User: I have a 71-residue minibinder against a nucleotidyltransferase domain-containing protein. How does it sit?

Target: MGTWETIRKIYEKKREEREELRRRMIRKVLKALDRLSENVEFEEAVIFGSIVKPFCFTELSDVDVAFKGLERDKLFYAAAFLSDEIGRDVDVVELESIRFADRITREGLRWRRGSSC

Starting binder: SEEELKKAIKRIIREIERLLKEVSEEEREFYKNPVSQTKDLEKEGNLRLAFKMAKYTLKYLIKAIERAKNQ

The predicted pose of the binder on its target:
Amino acid sequence: MGTWETIRKIYEKKREEREELRRRMIRKVLKALDRLSENVEFEEAVIFGSIVKPFCFTELSDVDVAFKGLERDKLFYAAAFLSDEIGRDVDVVELESIRFADRITREGLRWRRGSSC
Amino acid sequence: SEEELKKAIKRIIREIERLLKEVSEEEREFYKNPVSQTKDLEKEGNLRLAFKMAKYTLKYLIKAIERAKNQ
């Protein structure tokens, strides 16, 4: 096997490892949302951004979550709770406060109670 | 350690309160609840979550100040 084939194989393995990271992180976020919902009221949560796009999530990526029906003064708590649960920075937004809520809802992964089972 | 977390939380809260003197009354009113929640978590002994709460509160406050300066 030549040097170039070895280098290409390393890159392909890294790409596959990042996809496994992405899928595993989605499962962690869904579990964290289940636990959050035990203490905080909200109607919907949508995971969006690079984490829901194949091959777009890396070790440096943040996790993006949008909420509907979450009290505004609970937004920072939700971010802190999710970040602590999944071991990564989380950015949170309110669906009620953004113009692109329909696109996020359509293109994102919706949390459903018990999704982590 | 617990003592290091308590010190870190207090330093972050102090920084938040200092920065809040430089913003509008509306911004100060909004951040009162997140700061109170952080202190309550600390009193309850949930120091890891209190620390995360303090960090996120400071992060978003800094972003809000920077956005205001750029407008």

Model: All the structures and binding effects here come from computation, not measurement. The binder's second and third helices cover a target helix. Binder F30, Y31, P34, M53 and Y60 surround target F76, while L41, L49 and M53 meet Y77. Binder K52 and Y56 lie over target A80 and S83. At the edges, binder N33 and Q37 hydrogen-bond to target D73, and R48 and K59 form salt bridges with target D84 and D91, respectively.

User: With that as the template, the best design so far, is L49->A/Y56->D/Y60->F predicted to be a weaker binder?

Model: Yes, far weaker, with no reliable docking predicted. In the template, L49 touches target Y77, A80 and F81, Y56 covers A79, A80 and S83, and Y60 meets F76. Shrinking the leucine and replacing a ring with a charge could each hurt, but this variant can't separate them.

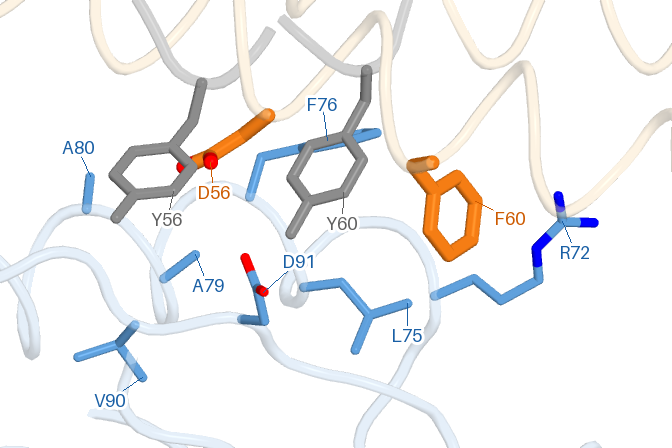
Y56->D and Y60->F near target F76, A80 and D91, with old side chains gray, new ones orange and target residues blue. Here and below, any dashes link polar atoms that lie close in one sampled model; the discussion ignores those that don't recur across predictions.

User: Is predicted binding preserved with L49->A alone?

Model: No, it's greatly reduced, and again the binder finds no dependable position. Alanine's methyl group probably can't fill the hydrophobic space leucine occupies between target Y77, A80 and F81.

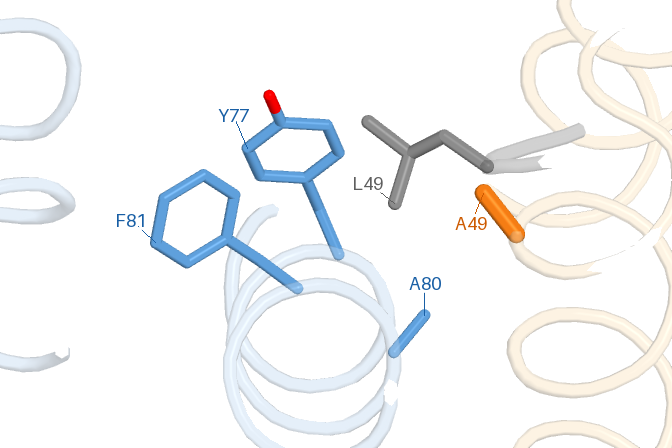
L49->A beside target Y77, A80 and F81.

User: What's the verdict on L49->D/M53->A?

Model: Very unfavourable, with much weaker predicted binding and an uncertain placement. Aspartate would put a charge on leucine's hydrophobic patch, and alanine lacks methionine's reach across target F76, Y77 and A80. Either could contribute.

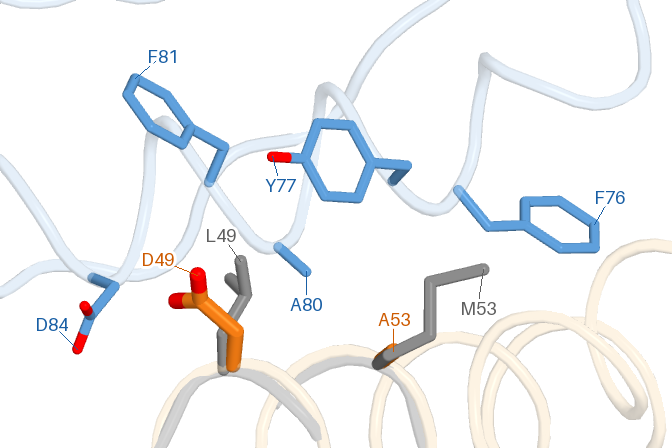
L49->D/M53->A laid onto the template's pose, near target F76, Y77, A80 and F81.

User: Does N33->S/K52->W weaken predicted binding?

Model: No, it strengthens it, so this becomes the template. S33 only grazes target D73, where asparagine made a hydrogen bond. K52 touched target A80 and D84 and bonded to S83; tryptophan spreads over all of these plus D89, and bonds to D84. Added nonpolar surface may help, though neither change is isolated.

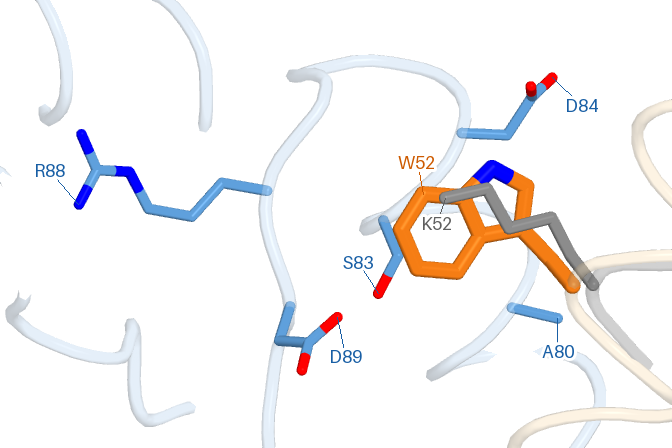
K52->W by target A80, S83, D84 and D89.

User: Does Q37->V preserve binding in the predictions?

Model: No, predicted binding drops sharply. Glutamine hydrogen-bonds to the backbone of target D73, whereas valine makes no lasting contact. It is probably too short to cross the gap, and its branched shape also suits helices less well.

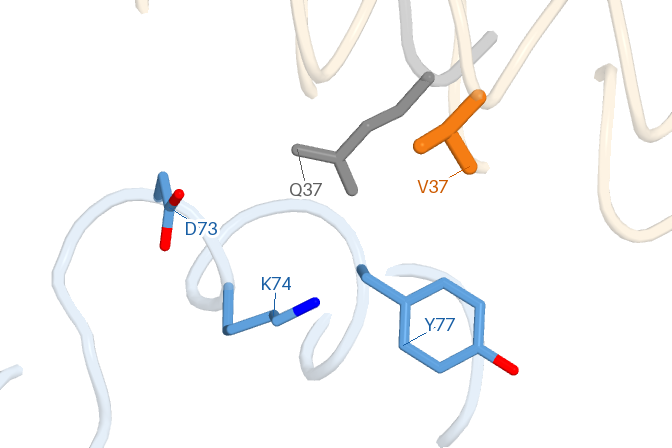
Q37->V near target D73, K74 and Y77.

User: And the verdict on S33->G?

Model: Unfavourable: binding is predicted to weaken. Serine's faint touch on target D73 disappears. That small loss explains little, though glycine's flexibility may also loosen the binder's second helix in this template.

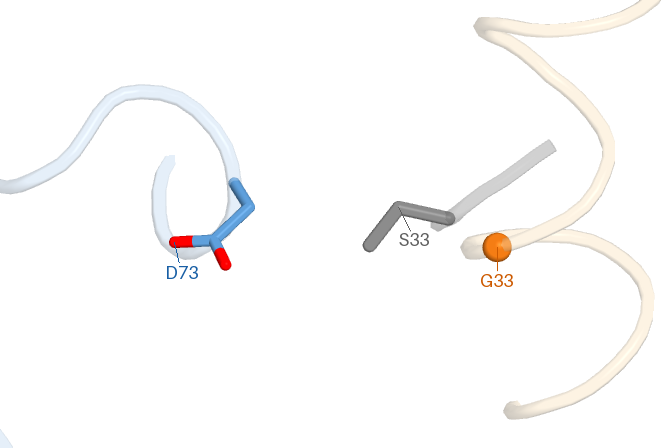
S33->G opposite target D73.

User: Would P34->N be expected to give a weaker binder?

Model: A stronger one is predicted, in fact, and N34 joins the template. Both residues rest against target F76, so the contacts don't explain the gain. Asparagine does offer hydrogen-bonding groups that proline lacks, and frees the helix from proline's rigid ring.

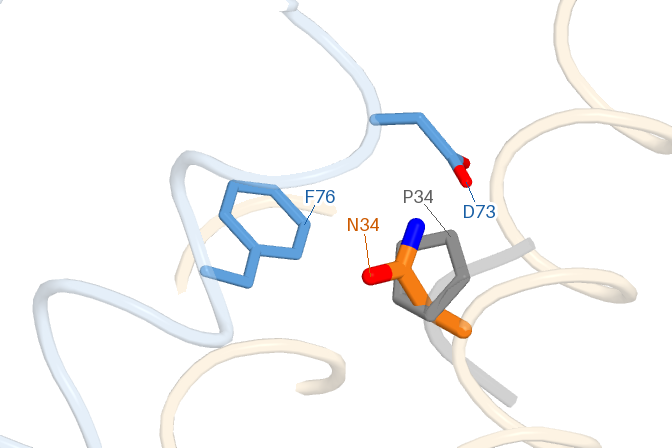
P34->N beside target D73 and F76.

User: Is modelled binding preserved in the M53->S variant?

Model: No, it's much reduced. Methionine spans target F76, Y77 and A80, but serine just brushes A80. Binder Q37 also trades its bond to the D73 backbone for contact with Y77, and Y60 gains a bond to the target's V92 backbone. With these neighbours, serine seems to leave the centre underfilled.

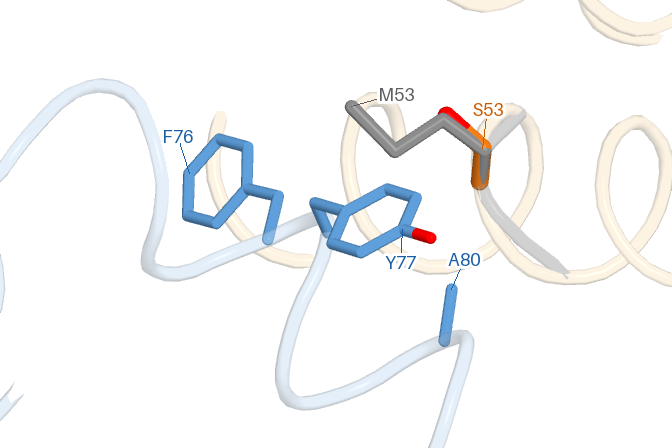
M53->S facing target F76, Y77 and A80.

User: How do the predictions judge W52->Y/M53->F/Y56->R?

Model: Very unfavourably: binding is far weaker, with no trustworthy arrangement of the pair. All three template residues touch target A80, and Y56 also bonds to S83 and the V90 backbone. A rigid ring at 53 or a charge at 56 might fit this surface poorly, but the cause is unresolved.

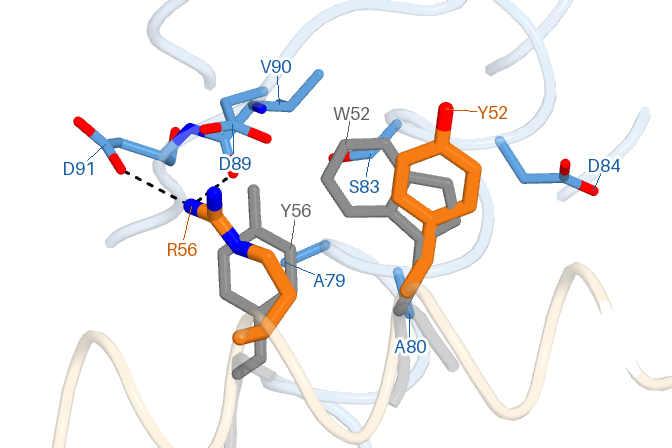
Y56->R and W52->Y near target A80, S83, D84 and V90.

User: Is N34->R/W52->Y a weaker binder by prediction?

Model: Not weaker, just about equivalent, so the template stays. R34 keeps target F76 and adds D73, while Y52 keeps A80, S83 and D84 but loses R88. Salt bridges appear from binder E27 to target R72 and K55 to D89, while Q37 loses its D73 backbone bond and M53 leaves A80. Gains and losses may cancel.

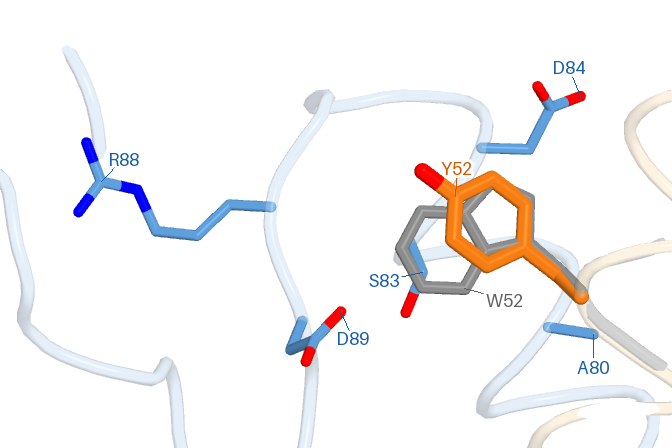
W52->Y by target A80, S83, D84 and R88.

User: Is predicted binding maintained with F30->K/Y60->L?

Model: No, it's reduced. F30 lies against target R72 and F76, but lysine holds neither, while L60 still reaches F76. Despite new contacts from binder W52 and Y56, Y31 leaves target F76, L41 leaves Y77, and Q37 loses its D73 backbone bond. The second helix appears to loosen, plausibly for want of the ring at 30.

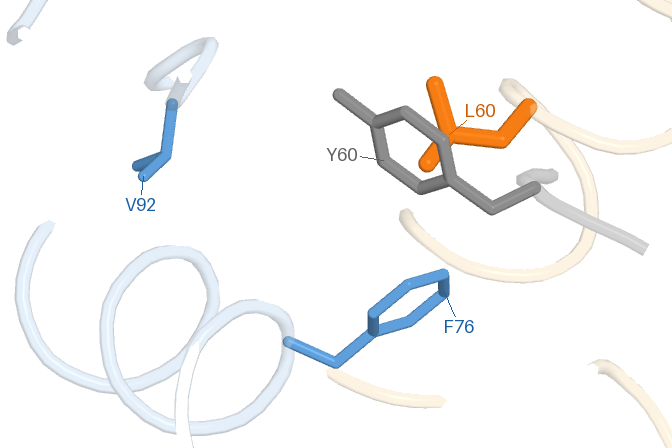
Y60->L near target F76 and V92.

User: What's the verdict on E15->A/Q37->M?

Model: Unfavourable, with weaker predicted binding. Position 15, in the first helix, is off the interface either way. M37 exchanges glutamine's hydrogen bonds to target D73 for contact with Y77, which binder L41 then loses. That seems a poor trade here, although E15->A could act indirectly.

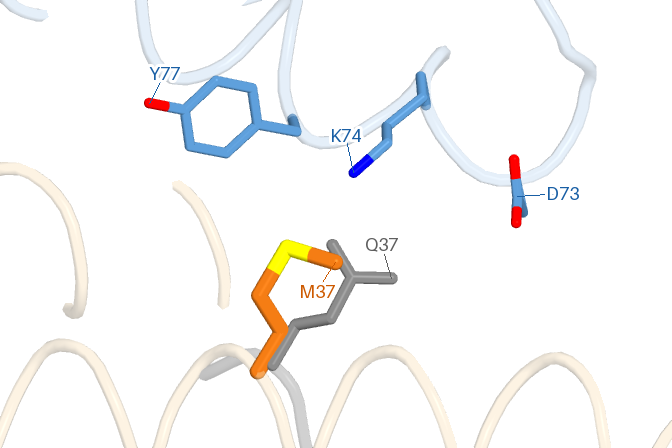
Q37->M among target D73, K74 and Y77.

User: Does W52->L make the predicted binding weaker?

Model: Not weaker but stronger, and L52 is carried forward. Leucine keeps target A80 and D84 and gives up S83 and R88. Binder E27 gains a salt bridge to target R72 and Y60 a bond to the V92 backbone, while M53 leaves A80 and Y56 loses its S83 bond. A compact, helix-friendly side chain may let the binder settle better.

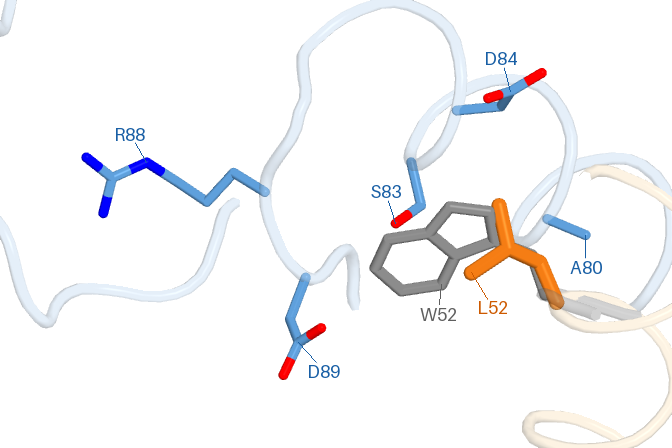
W52->L over target A80, S83, D84 and R88.

User: Is binding expected to hold with L49->I?

Model: Yes, it's essentially preserved in the prediction, and the template keeps leucine. Isoleucine retains target Y77 and touches D84 instead of A80 and F81. Given the alanine result, hydrophobic bulk appears to matter more than exact shape.

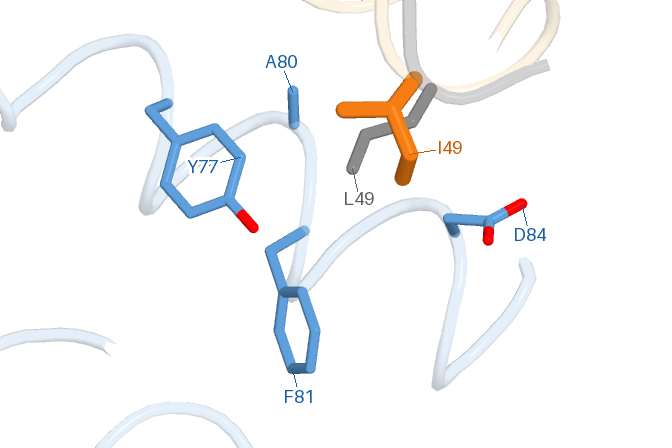
L49->I near target Y77, A80, F81 and D84.

User: What about Q37->Y/M53->S/Y60->S?

Model: Favourable: predicted binding improves, making this the template. Y37 drops the hydrogen bonds to target D73 and lies against K74 and Y77. S53 only skims F76, Y77 and A80, and S60 keeps F76 but loses the V92 bond. Binder F30 gains target L75 and N34 bonds to the R72 backbone, though the E27 salt bridge goes.

M53->S alone was very costly in the earlier prediction, so context matters. Tyrosine may take over covering Y77 while the serines let the second helix settle closer, but no single change can be credited.

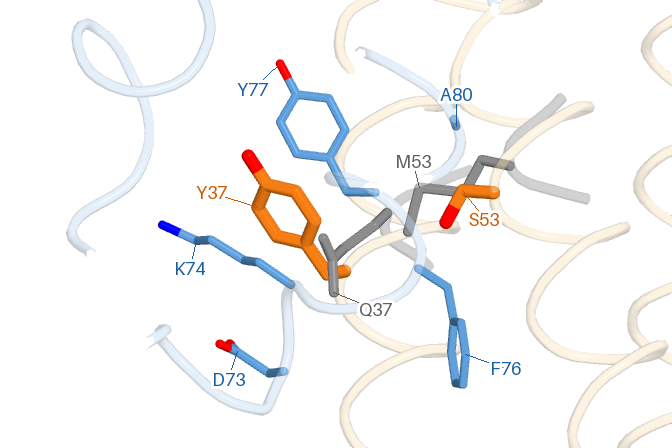
Q37->Y and M53->S around target K74, F76, Y77 and A80.

User: Is F30->L/Y31->R/S60->V predicted to bind more weakly?

Model: Yes, far more weakly, and no convincing complex emerges. All three template residues touch target F76, with F30 also reaching R72 and L75. Removing two aromatic rings and adding a charge probably disrupts the enclosure of F76.

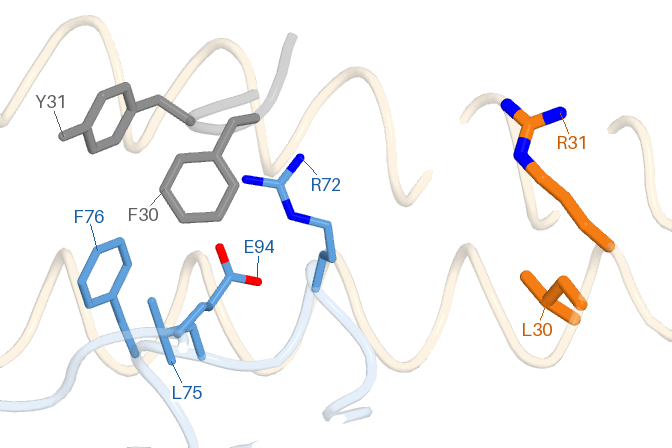
F30->L and Y31->R laid onto the template's pose, near target R72, L75 and F76.

User: Does K63->H preserve modelled binding?

Model: Yes, essentially, and the template is unchanged. Lysine makes only glancing contact with target D91 and histidine has no persistent partner, so this edge position seems to contribute little.

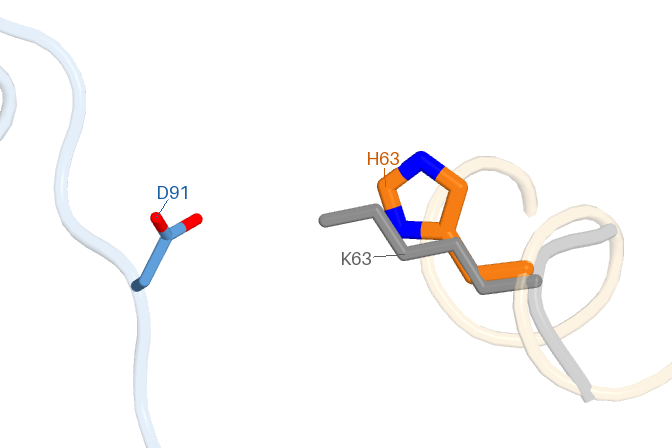
K63->H near target D91.

User: What's the verdict on F30->L alone?

Model: Very unfavourable, with much weaker predicted binding. Leucine keeps target F76 but loses R72 and L75. Binder S53 gains contact with Y77, while R48 lies less closely against D84. Being hydrophobic is apparently not enough at 30; the broad, flat ring seems needed to span these residues.

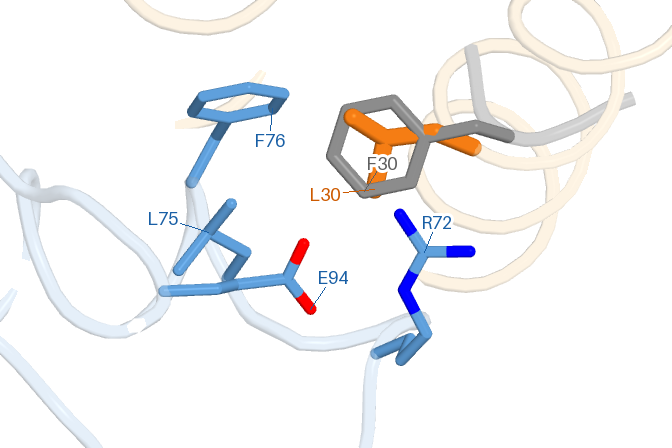
F30->L beside target R72, L75 and F76.

User: Would S33->G/Y37->M/T57->M be a weaker binder in the predictions?

Model: No, roughly equivalent, so the template stands. G33 has a fainter touch on target D73 than serine, M37 keeps K74 and Y77, and M57 meets F76 as threonine does. Binder K55 and Y56 gain contacts with target D89, while L49 loses F81 and Y56 loses F76 and its V90 backbone bond. G33 and M37 each appeared in variants predicted to be weaker, so the changed surroundings or M57 may compensate.

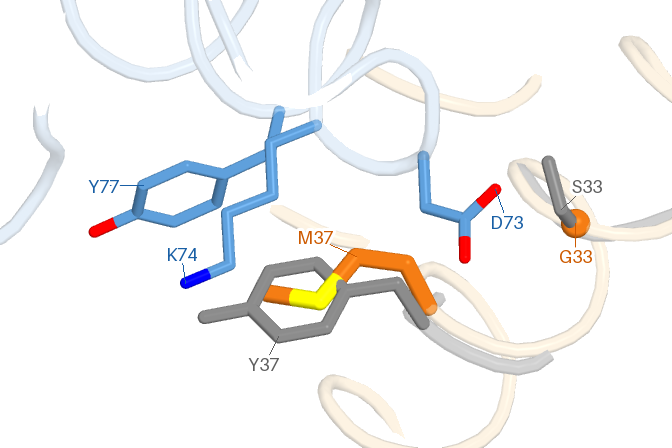
Y37->M and S33->G near target D73, K74 and Y77.

User: Which design comes out best overall?

Model: The one carrying N33->S/P34->N/Q37->Y/K52->L/M53->S/Y60->S. It is predicted to bind far better than the start, with a confidently modelled interface.

Final binder: SEEELKKAIKRIIREIERLLKEVSEEEREFYKSNVSYTKDLEKEGNLRLAFLSAKYTLKSLIKAIERAKNQ

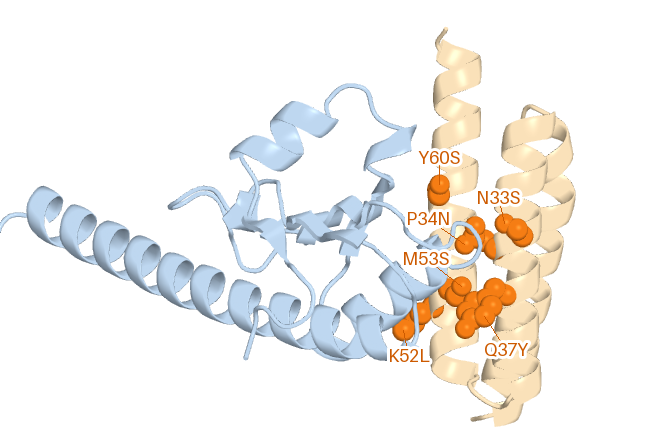
The whole final complex, with the target pale blue, the binder pale orange and side chains that differ from the start as orange spheres.

User: So what does this target want from a binder?

Model: The predictions favour close cover of the target's F76, Y77 and A80. Around F76, they favour phenylalanine at binder position 30, supported by Y31, with N34 bonding to the backbone of target R72, L75 and F76. Around Y77, they favour leucine or isoleucine at 49 and a side chain with reach at 37, tyrosine in the best design. Over A80, leucine at 52 does better than tryptophan.

Binder Y56 covers target A79 and A80 and bonds to S83, D89 and the V90 backbone, though it is never changed alone. Salt bridges from binder R48 to target D84 and K59 to D91 line the edge, their importance untested.

The predictions argue against shrinking 49, losing the ring at 30, or putting valine at 37, and every variant with a new charge at 30, 31, 49 or 56 fares worse, though always alongside other changes. Glycine at 33 and serine at 53 depend on their neighbours: avoid M53->S by itself, since it is favoured only together with Y37 and S60.